The site on this target, a gamma-glutamylcyclotransferase AIG2-like domain-containing protein from Tumebacillus, poses a mixed chemical problem. Hydrophobic side chains and a glycine-containing loop lie among many acidic residues. A binder has to cover nonpolar surface while leaving the neighbouring carboxylates either in water or paired with a suitable partner.

Target sequence: MAYFFAYGVSTDPERMQQEMGGYKSYQKAVLPDHACTFTYNPDYDGGATTLVQSQGDEALGVIYEIEESQLALFAEVDAEYALHKMQVQAGGELIEAYVLLPIEEETLTLPVSNYLERVRKGLMVHHAVEDVERYLQAGLARVTSSDRH

Starting minibinder, 93 residues: SEEEDEEEFRKIIKLLIKFIVDDLDIDFDLDNEEELEELIDQVEKLLYLLFEIKKESDDDDDSYFKVFNPDYIRFLMTKLIRRFLREQRRRKQ

This is the structural model for those sequences.
């Protein structure tokens, strides 16, 4: 068994079930010292959630308990992403979990509205509405502010 | 024979690729035999990985992870096909 931290559309347990092979259990979690932004992903023809290091910020997500064989499939089908081991906070504990992060830095890009709604829906399964809205607004602002000085 | 079974398996893979490409209106030239054979090789590798995972987990009735879920397999193949097309476009530039 392994832990997998999701921070995008796979935060929705229905999509995790349908697209990632499912899970044994899941739990609300955050990745310390990281913040949300959005970088181009051709699968969505727009910005997809990406994490950047940001001291004092938290990336909102979920930890899934999964079979280790699922990680091999993630690596095979998502070659643009790499698995990283990170310390994720859940239930007052730090838990070592795998996180899929893009191998290459992509251009900051706004997500299309359908994608953003899917991320919002997934995050709201686990986190309070007010926290999710603030989090996503900050992430969007990081894209728009980078177009300026 | 083992050769006939392998050839039949690759024919099945080819039909699955054609079905997905057609159903999702994916921009892939199915008459480009060289690219199609290369894609078949990649799909075959994925399916052999699924078979290997199934062998190792087959005696666990409580497993939530059903490797041979048709919807899951279709999703994995679709992702692989789209990745393959992106790689081919990159090579042609």
């Amino acid at each position: 068994m392994a832990y997998f931290f999701a921070y995008g559309v796979s935060t929705d347990p229905e999509r995790m079930q349908q697209e990632m092979g499912g899970y044994k259990s899941y739990q609300k979690a955050v990745l310390p010292d990281h913040a949300c932004t959005f970088t181009y992903n051709p699968d969505y023809d727009g910005g997809a959630t990406t994490l950047v290091q940001s001291q004092g910020d938290e990336a909102l997500g979920v930890i899934y308990e999964i079979e280790e064989s699922q990680l091999a499939l993630f690596a095979e089908v998502d070659a643009e992403y790499a698995l990283h081991k990170m310390q994720v906070q859940a239930g007052g504990e730090l838990i070592e979990a795998y996180v899929l992060l893009p191998i290459e830095e992509e251009t900051l890009t706004l997500p299309v509205s359908n994608y953003l709604e899917r991320v919002r829906k997934g995050l709201m399964v686990h986190h309070a509405v007010e926290d999710v809205e603030r989090y996503l607004q900050a992430g969007l602002a990081r894209v728009t502010s980078s177009d300026r000085h | 024979s083992e050769e006939e079974d392998e050839e039949e398996f690759r024919k099945i893979i080819k039909l699955l690729i054609k079905f997905i490409v057609d159903d999702l209106d994916i921009d892939f030239d199915l008459d480009n035999e060289e690219e199609l054979e290369e894609l078949i090789d990649q799909v075959e590798k994925l399916l052999y990985l699924l078979f290997e995972i199934k062998k190792e987990s087959d005696d666990d009735d409580d497993s939530y992870f059903k490797v041979f879920n048709p919807d899951y397999i279709r999703f994995l193949m679709t992702k692989l096909i789209r990745r393959f097309l992106r790689e081919q476009r990159r090579r042609k530039q």

Every structure and outcome here comes from computation, with nothing measured in an experiment. Each mutant carries one swap in the binder and is compared with the template, meaning the best design so far, which changes only when a mutant outperforms it.

## Mutant 1: R83T

In the binder's third helix, R83 hydrogen bonds to the backbone of target E76 and rests against target A79. With threonine here, the binder is predicted to bind about as strongly as the template.

T83 only grazes target V77, D78 and A79. Elsewhere, binder L46 gains contact with target V77, while binder S63 loses its hydrogen bond to target E67. Either the arginine contributes little or these changes offset one another.

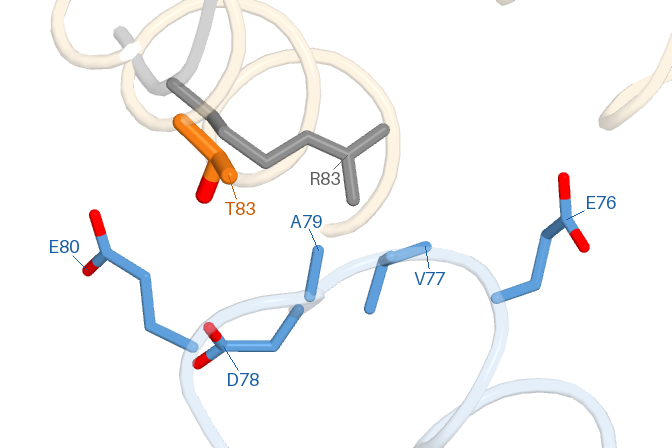
Close-up of R83T near target E76 to E80, with the old side chain in gray, the new one in orange and target residues in blue. Dashes in these pictures mark polar contacts in a single prediction; some don't hold up in repeat predictions, and the text doesn't count them.

## Mutant 2: Y64E

Binder loop residue Y64 lies against target G22, Y23, K24, I66, E67 and Q70, hydrogen bonding to Q70 and the backbone of E67. Against the target, the Y64E form is predicted to perform worse than the template.

The mutant cannot be placed reliably, so its contacts are unknown. Glutamate probably suffers both from lacking the broad ring and from bringing negative charge near target E67.

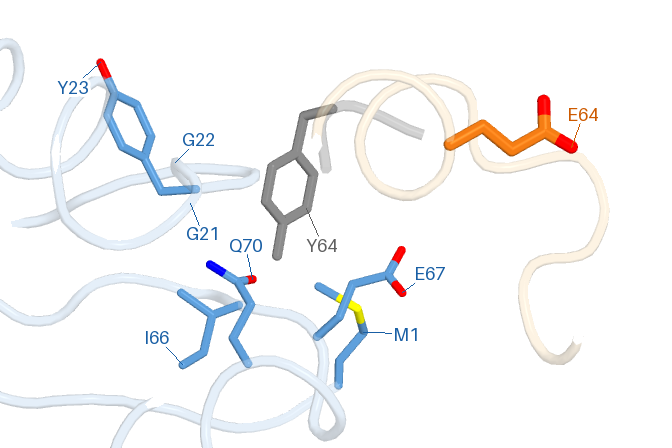
Y64E laid onto the template's pose, with target residues including G22, Y23, I66, E67 and Q70.

## Mutant 3: Y72R

Y72, in the binder's third helix, touches target E19, M20, G21 and L73. Engineered into the template, Y72R greatly loosens predicted binding.

No trustworthy bound arrangement emerges. Although arginine could in principle pair with target E19, a flexible, charged side chain seems a poor substitute for a ring beside target M20 and L73.

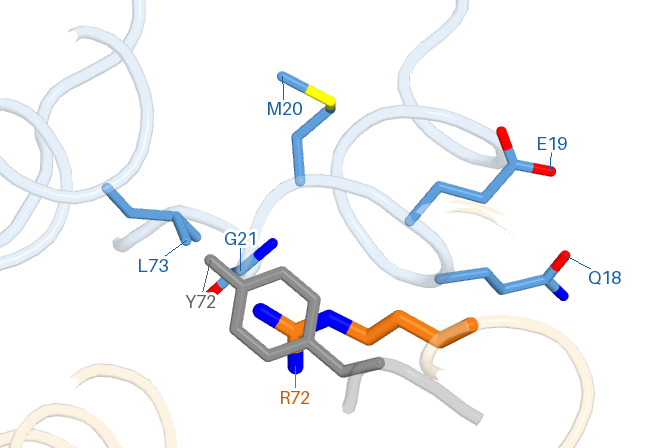
Y72R beside target Q18, E19, M20, G21 and L73.

## Mutant 4: R83M

Methionine replaces binder R83, which contacts target A79 and the backbone of target E76. Predicted binding after this swap is essentially unchanged.

M83 settles against target D78 and A79 without the hydrogen bond. Together with the threonine result, this suggests that the position does not need a positive charge, despite its acidic surroundings.

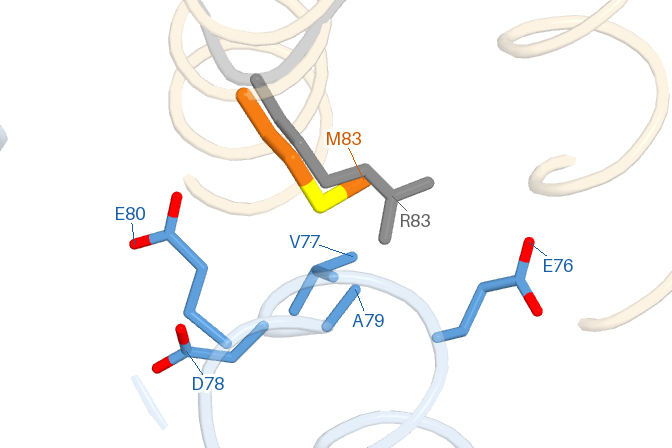
R83M with target residues E76 to E80.

## Mutant 5: R86N

Further along the third helix, binder R86 leans on target P42 and forms salt bridges with target D43 and E80. If R86N is made, binding is expected to be comparable to the template's.

N86 makes neither salt bridge and only brushes target P42. Salt bridges near solvent often yield little net benefit, because both charges are already well served by water, and that may be the case here.

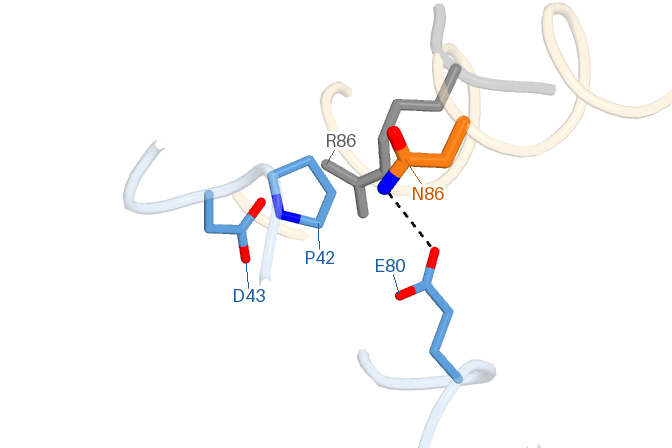
R86N near target P42, D43 and E80.

## Mutant 6: L50Q

L50, in the binder's second helix, meets target L73, one leucine against another. The prediction for L50Q is that it binds the target worse than the template does.

Q50 still reaches target L73, but the binder shifts. Its I53 loses target L73 and its Y64 loses target G22 and Y23, while its L46 gains target V77 and its F75 gains target M20 and F74. A polar amide probably suits this hydrophobic spot poorly, and the new contacts apparently do not compensate.

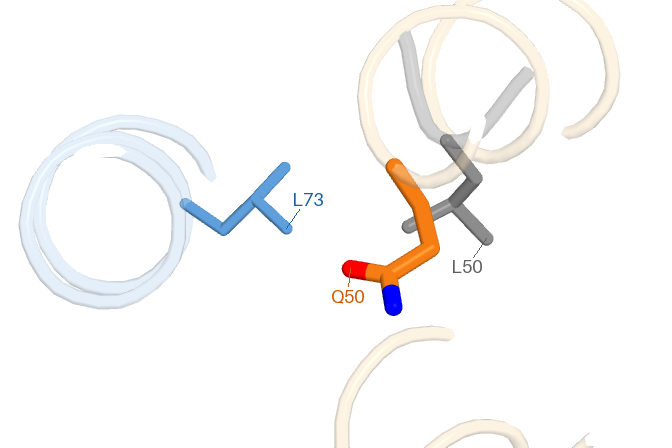
L50Q next to target L73.

## Mutant 7: R83V

Valine now replaces binder R83, the residue touching target A79 and hydrogen bonding to the backbone of target E76. This binder is predicted to bind more strongly than the template.

V83 fits against target D78, A79 and E80, and binder L46 gains target E76 and V77. Binder S63 loses its hydrogen bond to target E67, and binder Y72 loses target L73. Valine is shaped like threonine and nonpolar like methionine, and since neither of those helps, being both compact and nonpolar may be what counts. R83V is carried forward in the new template.

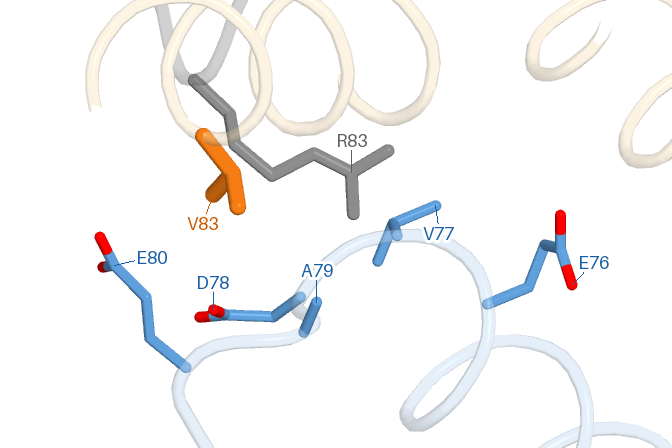
R83V alongside target E76 to E80.

## Mutant 8: L76W

L76, in the binder's third helix, sits against target V77. The L76W form is predicted to perform far worse than the R83V template.

The modelled complex is too uncertain to read contacts from. Tryptophan is hydrophobic but much larger than leucine, so crowding against the target helix is a likely cause.

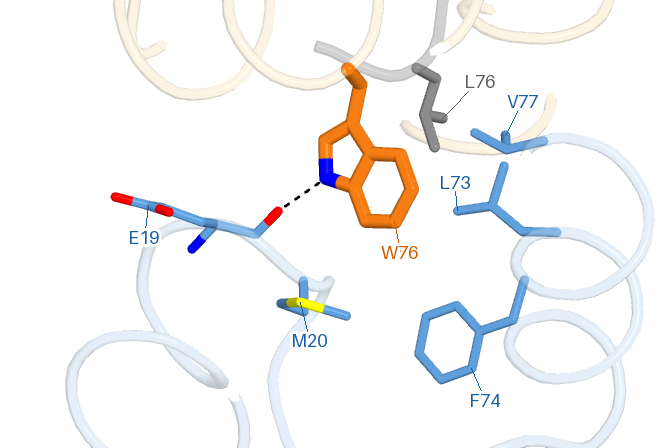
L76W among target E19, M20, L73, F74 and V77.

## Mutant 9: L76F

Phenylalanine takes the place of the same binder leucine opposite target V77. Built into the template, L76F sharply weakens computed binding.

Again there is no dependable placement. Both aromatic swaps fare badly, which suggests that this space accepts a branched aliphatic chain much more readily than a flat, rigid ring.

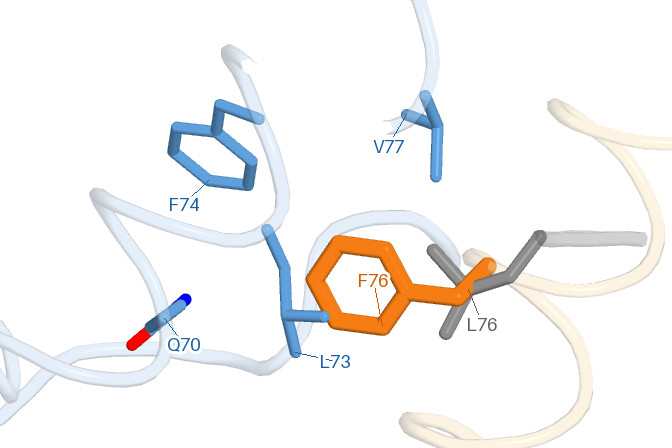
L76F among target Q70, L73, F74 and V77.

## Mutant 10: L50A

This swap shortens binder L50, a partner of target L73, to alanine. Predicted binding afterwards is greatly reduced relative to the template.

The mutant's position on the target is unresolved. A methyl group probably cannot span the gap to target L73, and the lost bulk may also disturb packing between the binder's own helices.

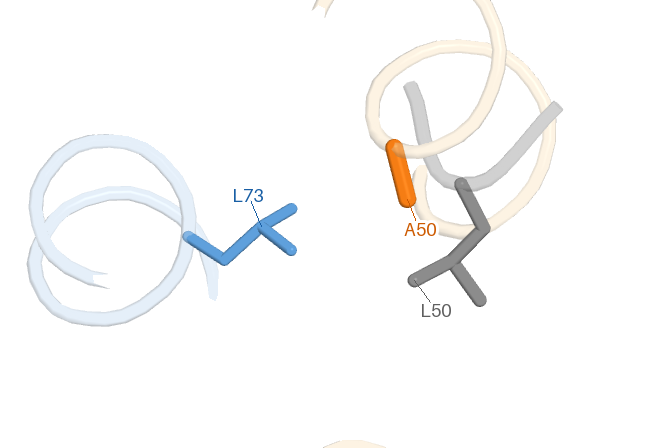
L50A opposite target L73.

## Mutant 11: F65V

In the current template, binder loop residue F65 contacts target G21, E67, Q70 and L73. If F65V is made, binding is expected to stay about the same.

V65 only skims target G21, E67 and Q70. Binder E56 gains a hydrogen bond to target S69 but approaches the like charge of target E67. Binder L49 trades target L73 for E76, and binder L46 loses target V77. The ring appears dispensable, perhaps because its neighbours adjust, but with no gain the template keeps F65.

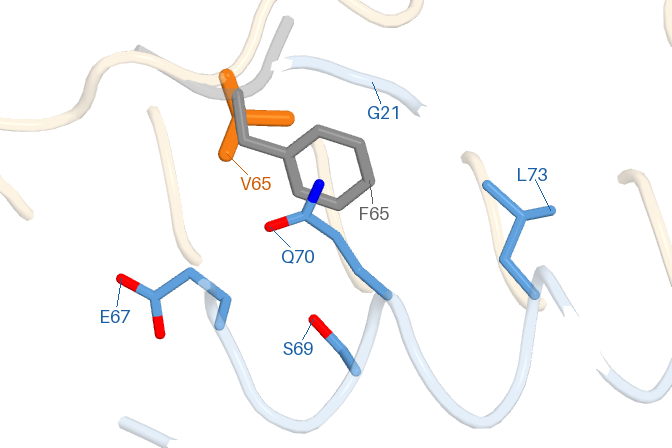
F65V with target G21, E67, S69, Q70 and L73.

## Mutant 12: R90M

Near the binder's C-terminus, R90 forms a salt bridge with target E80. As modelled, the R90M mutant binds far worse than the template.

No reliable complex is available to inspect. Losing the charge pair may release this end of the helix, although the contacts do not explain why this costs so much more than R86N.

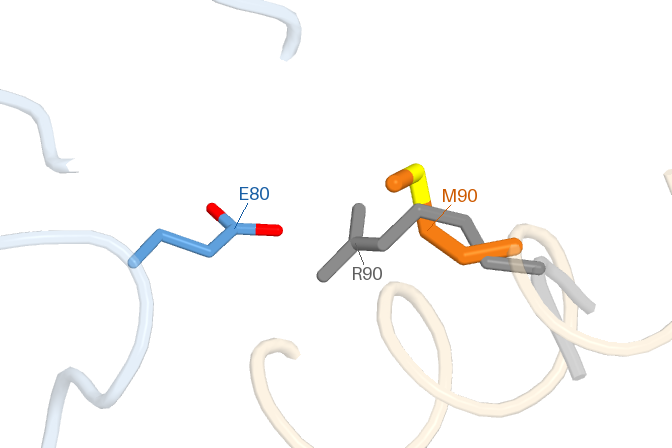
R90M laid onto the template's pose, with target E80.

## Mutant 13: L50F

Binder L50, which rests on target L73, becomes phenylalanine. This binder is predicted to bind much more weakly than the template.

Its bound geometry is uncertain, but the ring may be too bulky. With polar, smaller and larger replacements all losing ground, the position seems to need leucine's size as well as its hydrophobicity.

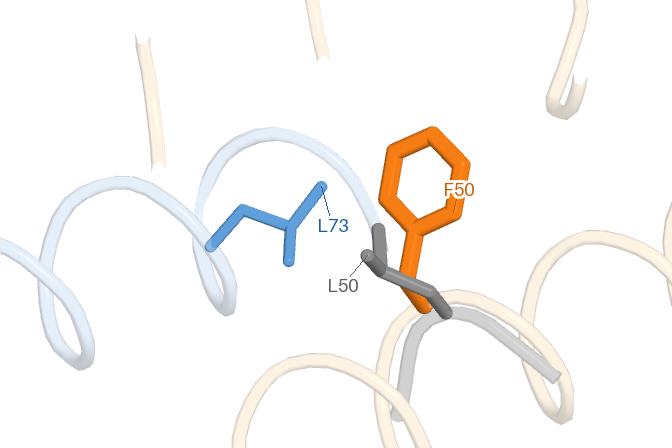
L50F beside target L73.

## Mutant 14: Y72F

Binder Y72 now contacts target E19, M20 and G21, and phenylalanine differs from it only by lacking the hydroxyl. Against the target, the Y72F form is predicted to perform far better than the template.

F72 leaves target E19, keeps M20 and G21, and reaches L73 and F74. Binder L49, Y64 and F75 gain target E76, G21 and M20, respectively, while binder K45 and L46 slip away from target E76 and binder L49 from target A72.

Burying a hydroxyl without a partner is costly, so removing it plausibly lets the ring settle into the hydrophobic patch. That also fits the poor showing of arginine here. Y72F is kept, making the template Y72F/R83V.

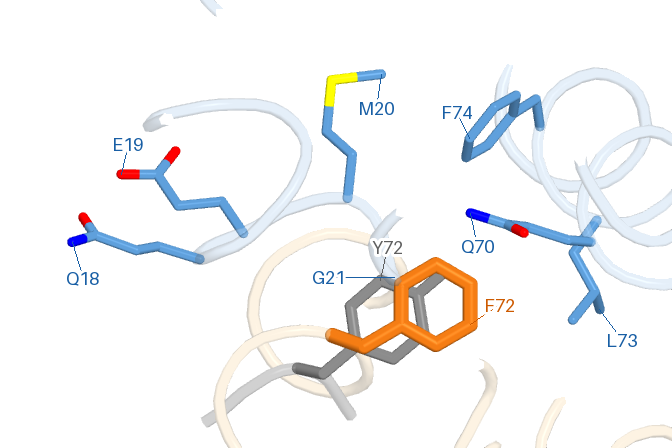
Y72F with target residues including E19, M20, G21, L73 and F74.

## Mutant 15: L76Q

In this template, binder L76 touches both target L73 and V77. Introducing L76Q loosens predicted binding.

Q76 gives up those contacts and hydrogen bonds to the backbone of target E19. Among other changes, binder F72 gains a backbone hydrogen bond with target Q18 but loses target F74, binder I53 loses target L73, and binder D60 nears the like charge of target E67. The new hydrogen bonds apparently do not repay the lost packing. As with the aromatic swaps, leucine seems the better match in shape and chemistry.

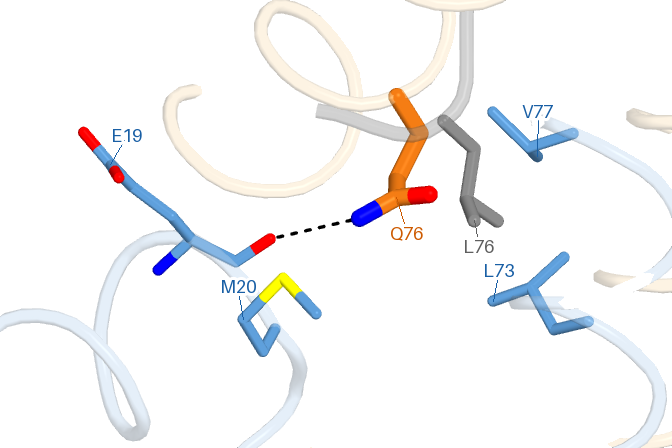
L76Q near target E19, M20, L73 and V77.

## Mutant 16: S63N

Binder loop residue S63 now makes only glancing contact with target E67. After S63N, computed binding is about the same as the template's.

N63 touches target E67 just as lightly, suggesting a peripheral position where either small polar residue will do. The template retains serine.

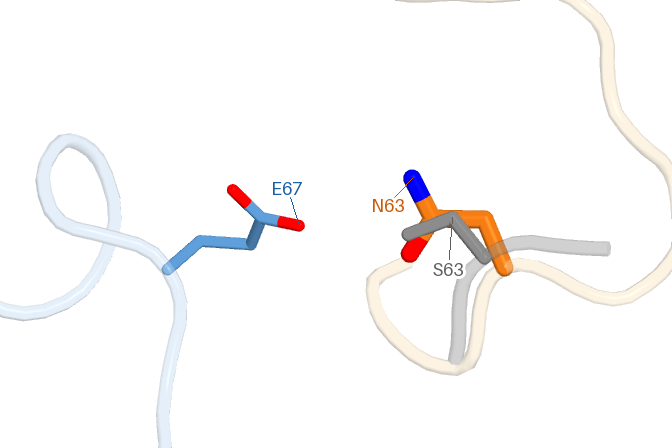
S63N next to target E67.

## Mutant 17: K45R

K45, in the binder's second helix, lies just within reach of target E76. If K45R is made, binding is expected to be poorer than the template's.

R45 keeps the positive charge but finds no consistent partner on the target. Losing so faint a contact does not readily explain the decline, and the swap is not kept.

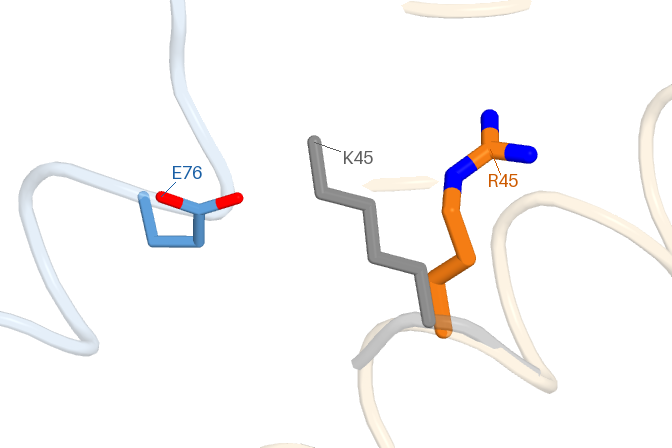
K45R near target E76.

## What this target wants

The best design overall is Y72F/R83V, which is predicted to bind far better than the starting binder and has a confidently modelled interface.

Final sequence: SEEEDEEEFRKIIKLLIKFIVDDLDIDFDLDNEEELEELIDQVEKLLYLLFEIKKESDDDDDSYFKVFNPDFIRFLMTKLIRVFLREQRRRKQ

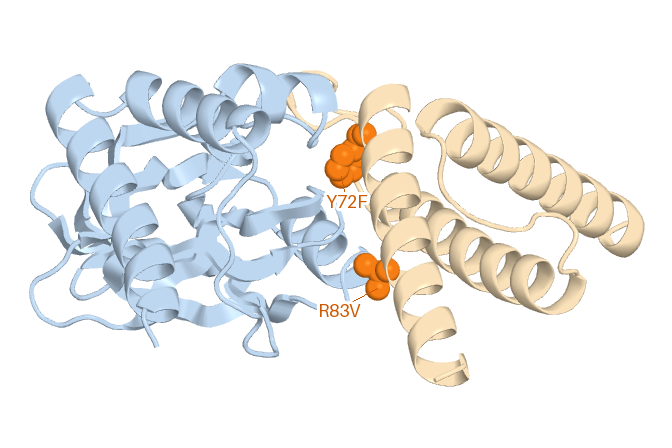
The whole final complex, with the target in pale blue, the binder in pale orange and the changed side chains, F72 and V83, as orange spheres.

The predictions favor a closely fitted nonpolar core over target M20, L73, F74 and V77. Binder positions 50 and 76 do best with leucine among the residues tried, and position 72 with phenylalanine, while binder L46, L49, I53, F75 and L80 supply surrounding contacts. On one flank, binder Y64 offers both a ring and hydrogen bonds to the region around target Y23, E67 and Q70.

On the other, acidic flank, the predictions favor a compact, nonpolar valine at binder position 83 and an arginine at 90 to pair with target E80. Binder K79 pairs with target D43 and D78, though its importance is untested. Binder positions 63, 65 and 86 tolerate the swaps tried, so a visible contact is not always a needed one.

The changes to avoid, by these predictions, are aromatic rings or glutamine at binder positions 50 and 76, alanine at 50, charged replacements for the rings at 64 and 72, arginine at 45, and loss of the arginine at 90.